# Side-chain requirements of a minibinder against Corynebacterium ribonuclease VapC

The surface of Corynebacterium ribonuclease VapC covered by the binder was largely helical. It was formed by two stretches of the chain, one near the N-terminus and one near the middle, and it mixed hydrophobic side chains with charged residues and short loops. The binder was a helical miniprotein of 69 residues.

Target sequence: MAYLLDTNVWIDVLRSADENVIRRMSLCSCDDVRLSSVVLGELLVGANKARSHRPLEAVRLLAESYTMIGIDEREAAAYAEIRTQLEANGQPIGPNDLWIAAQASANDLVLVTANTREFQRVPGLEVENWRTELI

Starting binder sequence: MRRRRRRRRRRRRAENMLVIYLMAALYNPGGAEAAERALRRLRRHHDEDSELLEEIGEVLEEYLEEMEQ

Co-folded model of the target and the binder:
């Protein structure tokens, strides 16, 4: 099973901010996790705003360590299908979130997010929340 | 066959834990403290991998302390 993490989950990992996220991530190999090109862009914006070069170095290591999912024809097709369905239902999601959902859907990845309400609107997309404590 | 698969899986997880630890050390303003926190969280869940993580943590903490001087 391979996972695509949204931007906030990656920030949880980078900050070591949530014990459950770190535990779930530690059960994975680098091969089990994918990096969205859209997520990378959002992380780079944050790193570029920092007054230190170290956040940028961390994001570079992240990009070197995990396979990136880009936007090619099949991701574009998934984007169009998802957007068409969501607009028909009057349930839009944010533009970057829509691309991330399309990347996950087109590549049969489980999307990891704490914002499950928004992403659960996407038909057929498997969504997990790693912040949820397991017994 | 089972021991071989378990050993390979454990090794691949240890590699991922190394990456997580290194990213935390680089990303955060209190690099040494953040890296130590990440190491403690990783060790709590993977005691068979903890020796490697401790060795890496000691090297990175020393490096980060030198940078902050």
């Amino acid at each position: 099973m391979a996972y695509l993490l949204d931007t906030n989950v990656w920030i949880d990992v980078l900050r070591s901010a949530d014990e459950n996220v770190i535990r779930r991530m530690s059960l994975c190999s680098c091969d089990d996790v994918r990096l969205s090109s859209v997520v990378l862009g959002e992380l780079l914006v944050g790193a570029n705003k920092a007054r230190s070069h170290r956040p940028l170095e961390a994001v570079r290591l992240l990009a070197e360590s995990y396979t990136m999912i880009g936007i090619d024809e099949r991701e574009a097709a998934a984007y169009a299908e998802i957007r068409t369905q969501l607009e028909a239902n009057g349930q839009p999601i944010g533009p970057n979130d829509l691309w991330i959902a399309a990347q996950a859907s087109a590549n049969d990845l489980v999307l990891v997010t704490a914002n499950t309400r928004e992403f659960q609107r996407v038909p057929g997309l498997e969504v997990e929340n790693w912040r949820t404590e397991l017994i | 066959m089972r021991r071989r698969r378990r050993r390979r899986r454990r090794r691949r997880r240890a590699e991922n834990m190394l990456v997580i630890y290194l990213m935390a050390a680089l990303y955060n303003p209190g690099g040494a403290e953040a890296a130590e926190r990440a190491l403690r969280r990783l060790r709590r869940h993977h005691d068979e991998d903890s020796e490697l993580l401790e060795e890496i943590g000691e090297v990175l903490e020393e490096y980060l302390e030198e940078m902050e001087q």

No experiments were involved: all structures and effects on binding were computational predictions. Each design introduced one mutation into the baseline, meaning the best binder up to that point, and was compared with it.

## 1. Y27L

Y27L, in the binder's first helix, underperformed the starting baseline in silico. The tyrosine had rested against target L14, R15, P55 and A58, and leucine kept all but R15. Hydrogen bonds from binder N28, R37 and R41 to the target backbone also disappeared, suggesting that the ring helped to seat neighbouring parts of the interface.

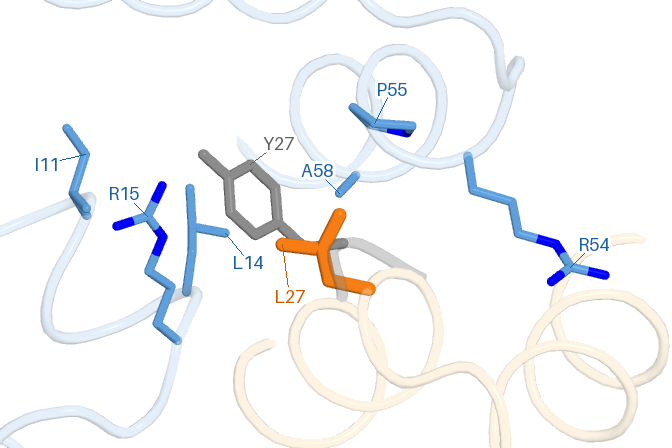
Y27L beside target L14, R15, P55 and A58, with the old side chain in gray, the new one in orange and target residues in blue. Only one of the repeated predictions is pictured each time, with dashes for its possible hydrogen bonds; the text counts only contacts that most of the models share.

## 2. R44N

R44N, in the loop after the second helix, performed about as well as the baseline. The shorter, neutral asparagine gave up a salt bridge to target E19 and found no lasting partner, so that charge pair appeared dispensable. Like any mutation that merely tied, it was not retained.

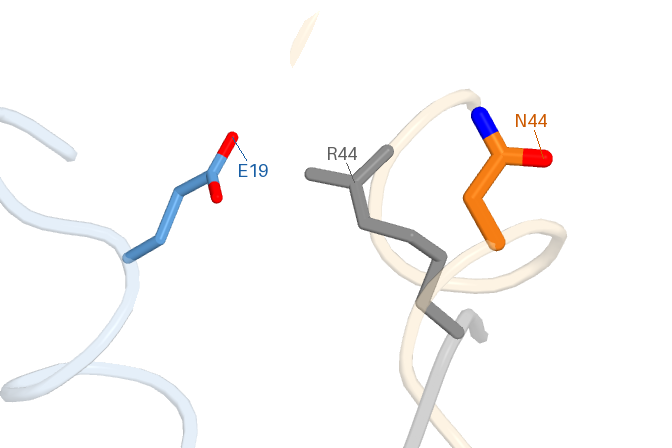
R44N shown with target E19.

## 3. L42F

With L42F in the second helix, the design was roughly level with the baseline. Leucine had leaned on target I22, whereas phenylalanine lay against target S26. The site seemed to accept a larger hydrophobic group by trading one contact for another.

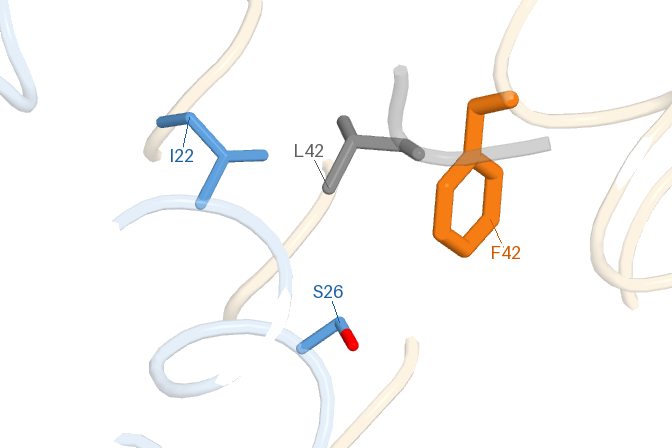
L42F shown with target I22 and S26.

## 4. R12N

The first-helix mutation R12N made little difference in silico. Arginine had only grazed target S29 and D31, and asparagine similarly brushed target S29 and C30. In this pose there was apparently little to lose.

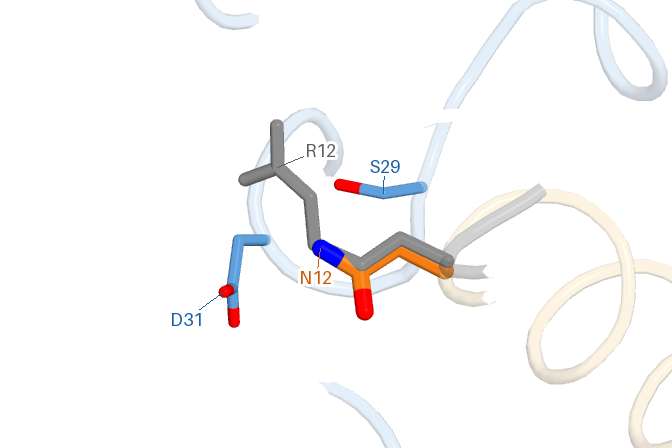
R12N near target S29 and D31.

## 5. N16G

N16G, also in the first helix, underperformed the baseline. Asparagine had hydrogen-bonded to target Y66 and to the backbone of target M25 and C28, while nestling against target C28, S29 and C30. Glycine kept only glancing contact with target C30 and Y66. The missing polar anchor was the likely cause, although glycine's low helix propensity may have contributed.

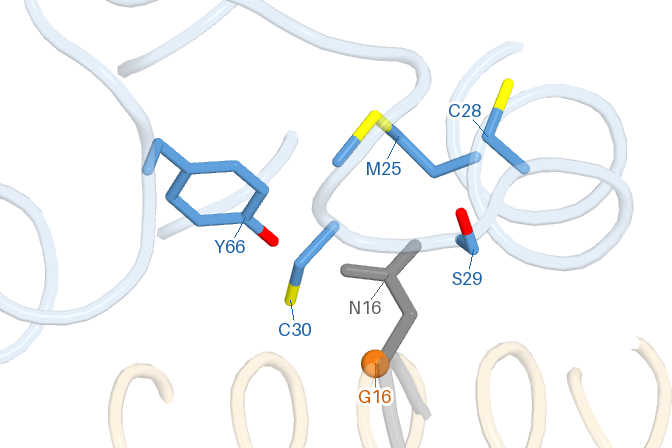
N16G among target M25, C28, S29, C30 and Y66.

## 6. R43L

R43L, at the end of the second helix, outperformed the baseline in silico by a wide margin. Neither side chain made sustained contact with the target, so direct contacts did not explain the gain. Elsewhere, binder R13 acquired a hydrogen bond to the backbone of target S26 and a contact with target S29. Removing a charge from an arginine-rich helix may have adjusted the binder's fold or pose. This design became the baseline.

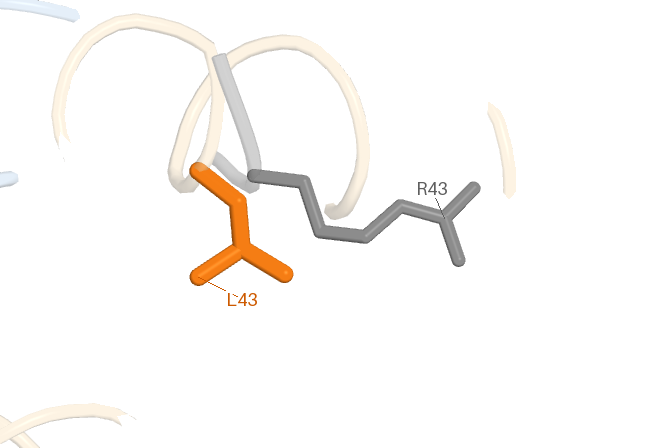
R43L, with no target residue close enough to be drawn.

## 7. N28F

N28F, in the loop after the first helix, underperformed the new baseline severely. Asparagine had hydrogen-bonded to the backbone of target L14 and, through its own backbone, to target R54. Phenylalanine lost both bonds and lay against target R15, while binder R41 lost its bond to the backbone of target S16. New contacts elsewhere apparently could not replace this polar network.

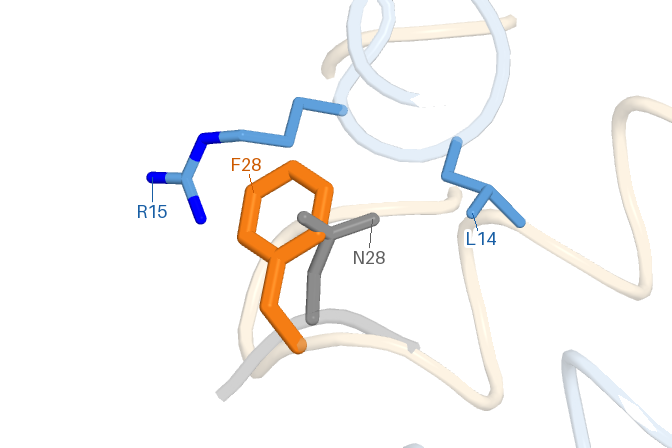
N28F beside target L14 and R15.

## 8. R12Y

The design carrying R12Y underperformed in silico. In the current baseline, binder R12 was well engaged, with a salt bridge to target D31, a backbone-to-backbone hydrogen bond with target C30 and contact with target S29. Tyrosine merely skimmed target C28 and S29. The earlier tolerance of R12N may therefore have reflected a pose in which these interactions had not formed.

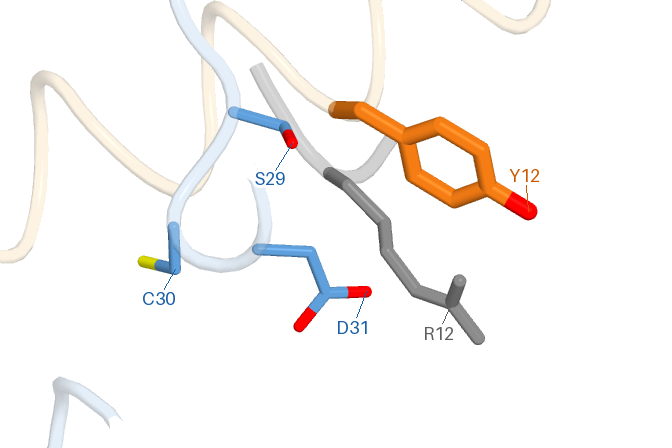
R12Y near target S29, C30 and D31.

## 9. Y27Q

Y27Q underperformed the baseline by a large margin. Glutamine still touched target L14 and P55 but no longer R15 or A58, and binder R13 and N28 lost hydrogen bonds to the target backbone. A flexible polar amide was probably a poor substitute for a broad ring on this mostly nonpolar patch.

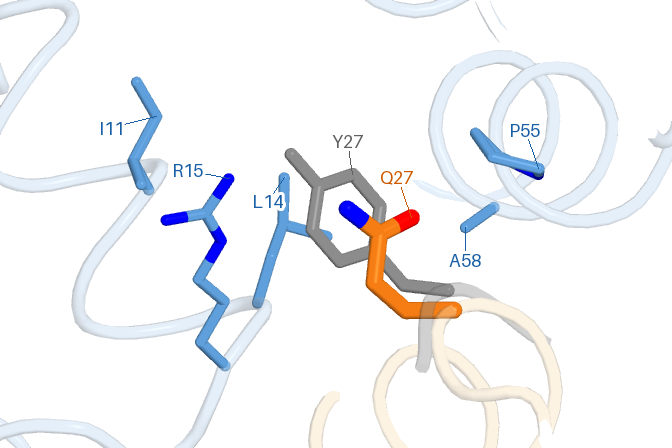
Y27Q among target L14, R15, P55 and A58.

## 10. V19L

Lengthening a first-helix side chain through V19L gave a design that underperformed in silico. Valine had contacted target S65 and Y66, but leucine retained only S65, and binder L22 parted from target L61. Despite gains elsewhere, including binder M23 reaching target Y66, the compact valine seemed to fit better.

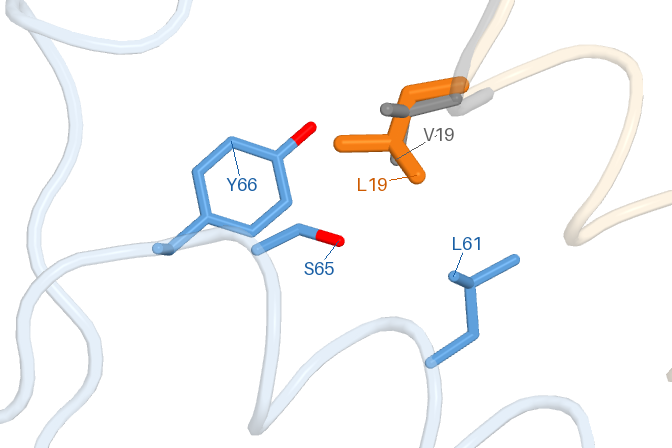
V19L beside target L61, S65 and Y66.

## 11. L42K

L42K greatly underperformed the baseline. Leucine, which here touched both target I22 and S26, gave way to a lysine lying against target D18 and E19, without a salt bridge to either. Far along the interface, binder R9 lost its bonds to target L27 and D32. Since phenylalanine had been tolerated, the position appeared to need hydrophobic character more than one exact shape.

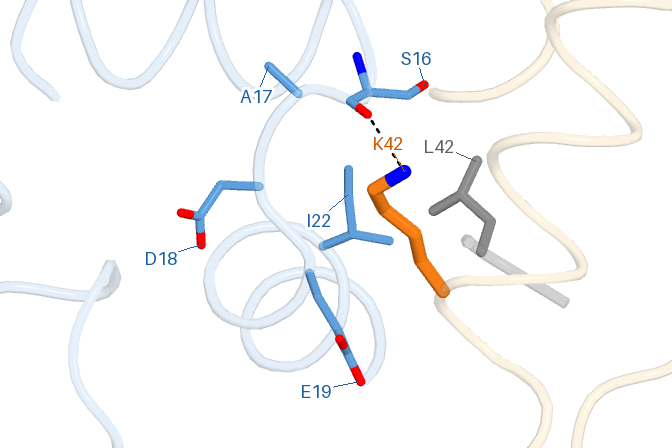
L42K near target D18, E19 and I22, with the old binder superimposed on the new pose.

## 12. H45Y

H45Y, in the loop after the second helix, roughly matched the baseline. Tyrosine preserved the histidine's contact with target R23 and added target I22. Other contacts shifted in both directions, with the salt bridge from binder R44 to target E19 among the losses, so the changes may have cancelled out.

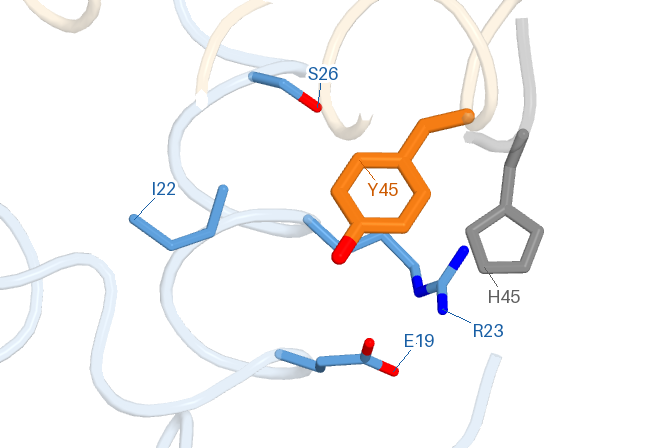
H45Y shown with target E19, I22, R23 and S26.

## 13. Y27F

Y27F left performance in silico essentially unchanged. Phenylalanine covered target L14, R15, P55 and A58 just as tyrosine had. Taken with the leucine and glutamine designs, this implied that the aromatic ring mattered and the hydroxyl added little.

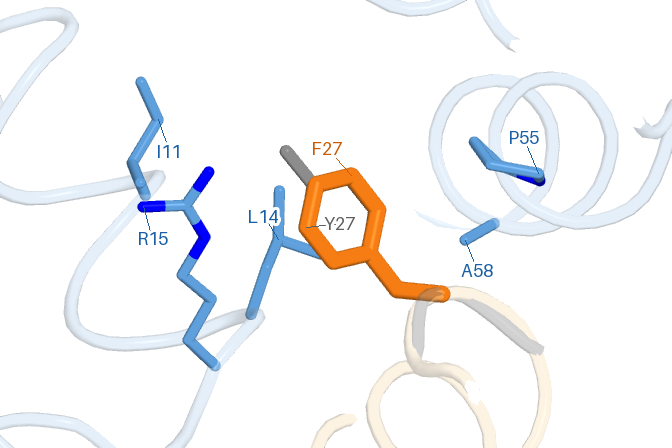
Y27F among target L14, R15, P55 and A58.

## 14. A34V

In the second helix, A34V outperformed the baseline in silico. Alanine had made no persistent target contact, whereas valine reached target R15, plausibly filling a small gap with its extra methyl groups. Binder R37 also gained a hydrogen bond to the backbone of target S16, although binder H45 drew away from target R23. The mutation joined R43L in the baseline.

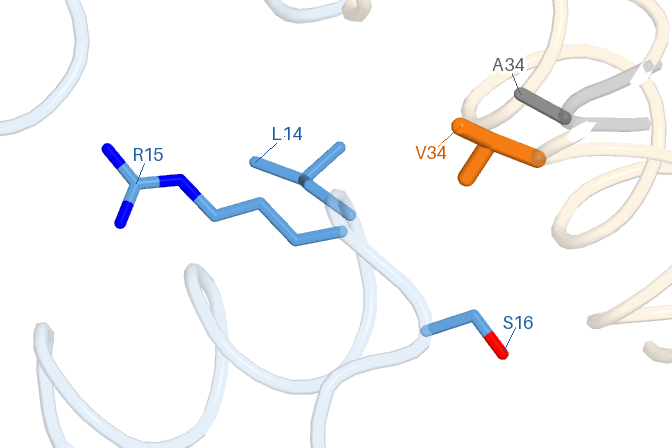
A34V beside target L14, R15 and S16.

## 15. L26Q

L26Q, near the end of the first helix, was on a par with the updated baseline. Glutamine maintained the leucine's contacts with target E57 and A58 and added target R54. With charged target residues nearby, this site seemed to suit polar and nonpolar side chains alike.

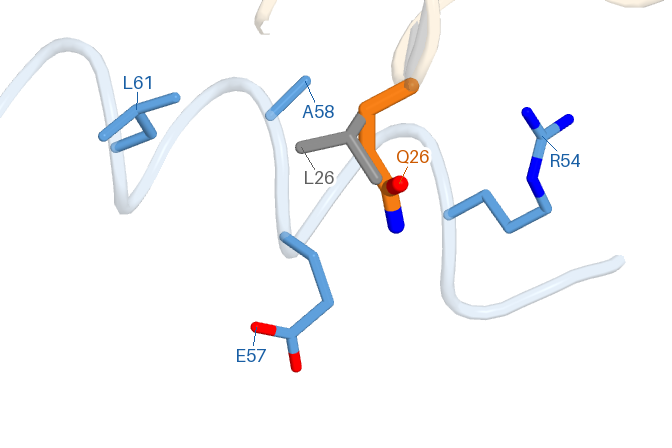
L26Q near target R54, E57 and A58.

## 16. H45E

The loop mutation H45E underperformed in silico. Glutamate sat closer against target R23 than histidine now did, but formed no salt bridge. Meanwhile, binder V34 and R37 lost their interactions with target R15, and binder I20 left target V13. These distant losses may have outweighed any local charge attraction.

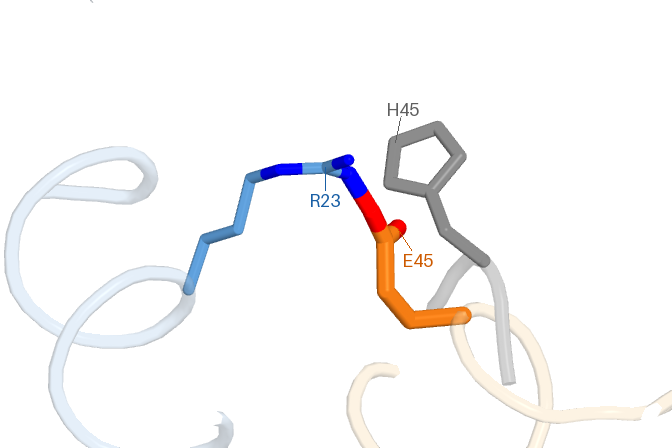
H45E shown with target R23.

## 17. H46Y

H46Y, at the next loop position, underperformed the baseline. Histidine had hydrogen-bonded to target S26, while tyrosine held no stable contact, and binder M17 also lost touch with that serine. The longer side chain probably could not place its polar group where the imidazole had bonded.

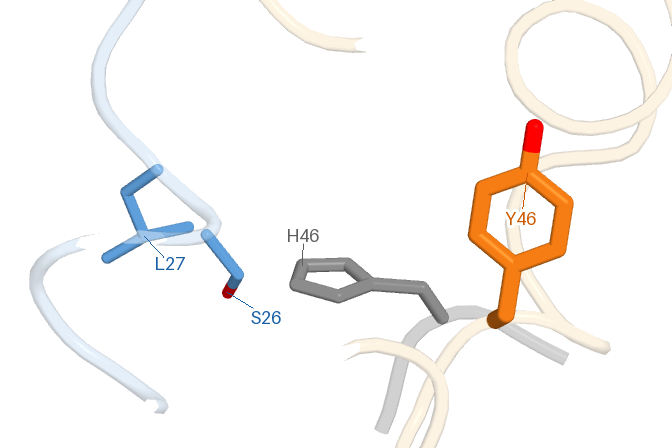
H46Y near target S26 and L27.

## 18. R9V

R9V, early in the first helix, yielded a design comparable to the baseline. Arginine had formed a salt bridge with target D32 and a hydrogen bond to the backbone of target L27, whereas valine scarcely reached target S29. Those bonds evidently added little, perhaps because water competes for polar groups at the edge of an interface.

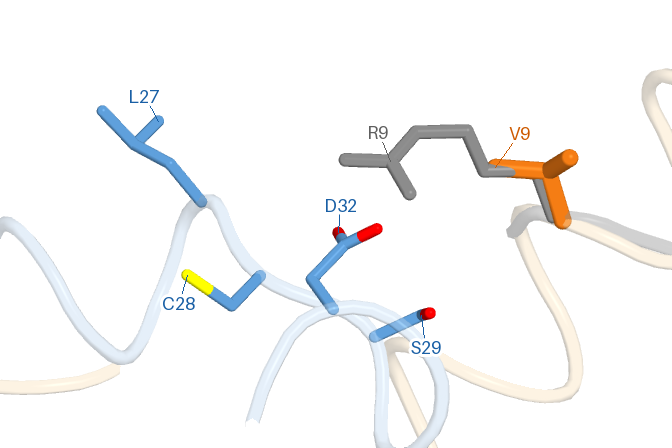
R9V near target L27, S29 and D32.

## 19. M67L

In the third helix, M67L neither outperformed nor underperformed the baseline appreciably. Neither residue engaged the target, and although binder H45 regained contact with target R23, the result was consistent with a conservative exchange away from the interface.

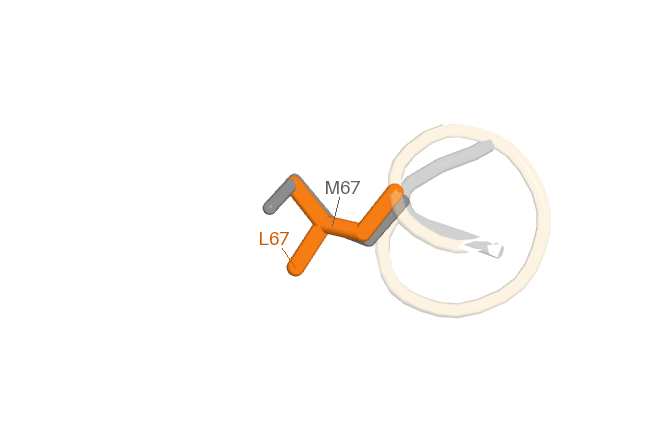
M67L, with no target residue near enough to appear.

## The best design and what the target favored

The best design combined R43L and A34V. It far outperformed the starting binder in silico, and its interface was predicted with confidence.

Final binder sequence: MRRRRRRRRRRRRAENMLVIYLMAALYNPGGAEVAERALRRLLRHHDEDSELLEEIGEVLEEYLEEMEQ

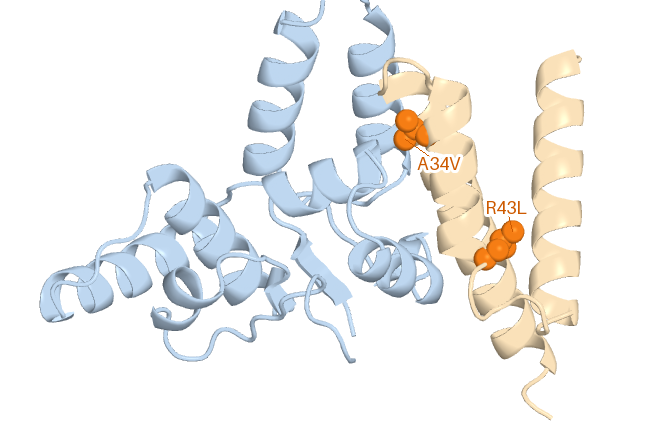
The final complex, with the target in pale blue, the binder in pale orange and the side chains changed by R43L and A34V as orange spheres.

The binder's first helix carried much of the modelled interface. There the predictions favored an aromatic ring at position 27, over target L14, R15, P55 and A58, a hydrogen-bonding asparagine at 16 and a compact valine at 19. Arginine was preferred to tyrosine at 12 once it paired with target D31. Binder I20 and M23 covered a hydrophobic patch of target V13, L14, M25, L61 and L62, but neither was mutated, so their importance was inferred from contacts alone.

Further along the binder, the predictions favored asparagine at 28 and histidine at 46 for their hydrogen bonds, valine at 34 against target R15, and a hydrophobic residue at 42. Leucine at 43 gave the largest gain without a steady target contact, a reason to examine positions just outside the interface. Binder positions 9, 26, 44 and 67 tolerated the replacements tried, even where a salt bridge was lost, and 45 accepted tyrosine.

The changes to avoid, on the same computed evidence, were removing the ring at binder position 27 or the side chain at 16, lengthening valine to leucine at 19, placing bulky aromatics at 28 or 46, and introducing lysine at 42 or glutamate at 45. Overall, predicted binding favored closely fitted nonpolar side chains flanked by polar groups able to hydrogen-bond to the target, especially to its backbone.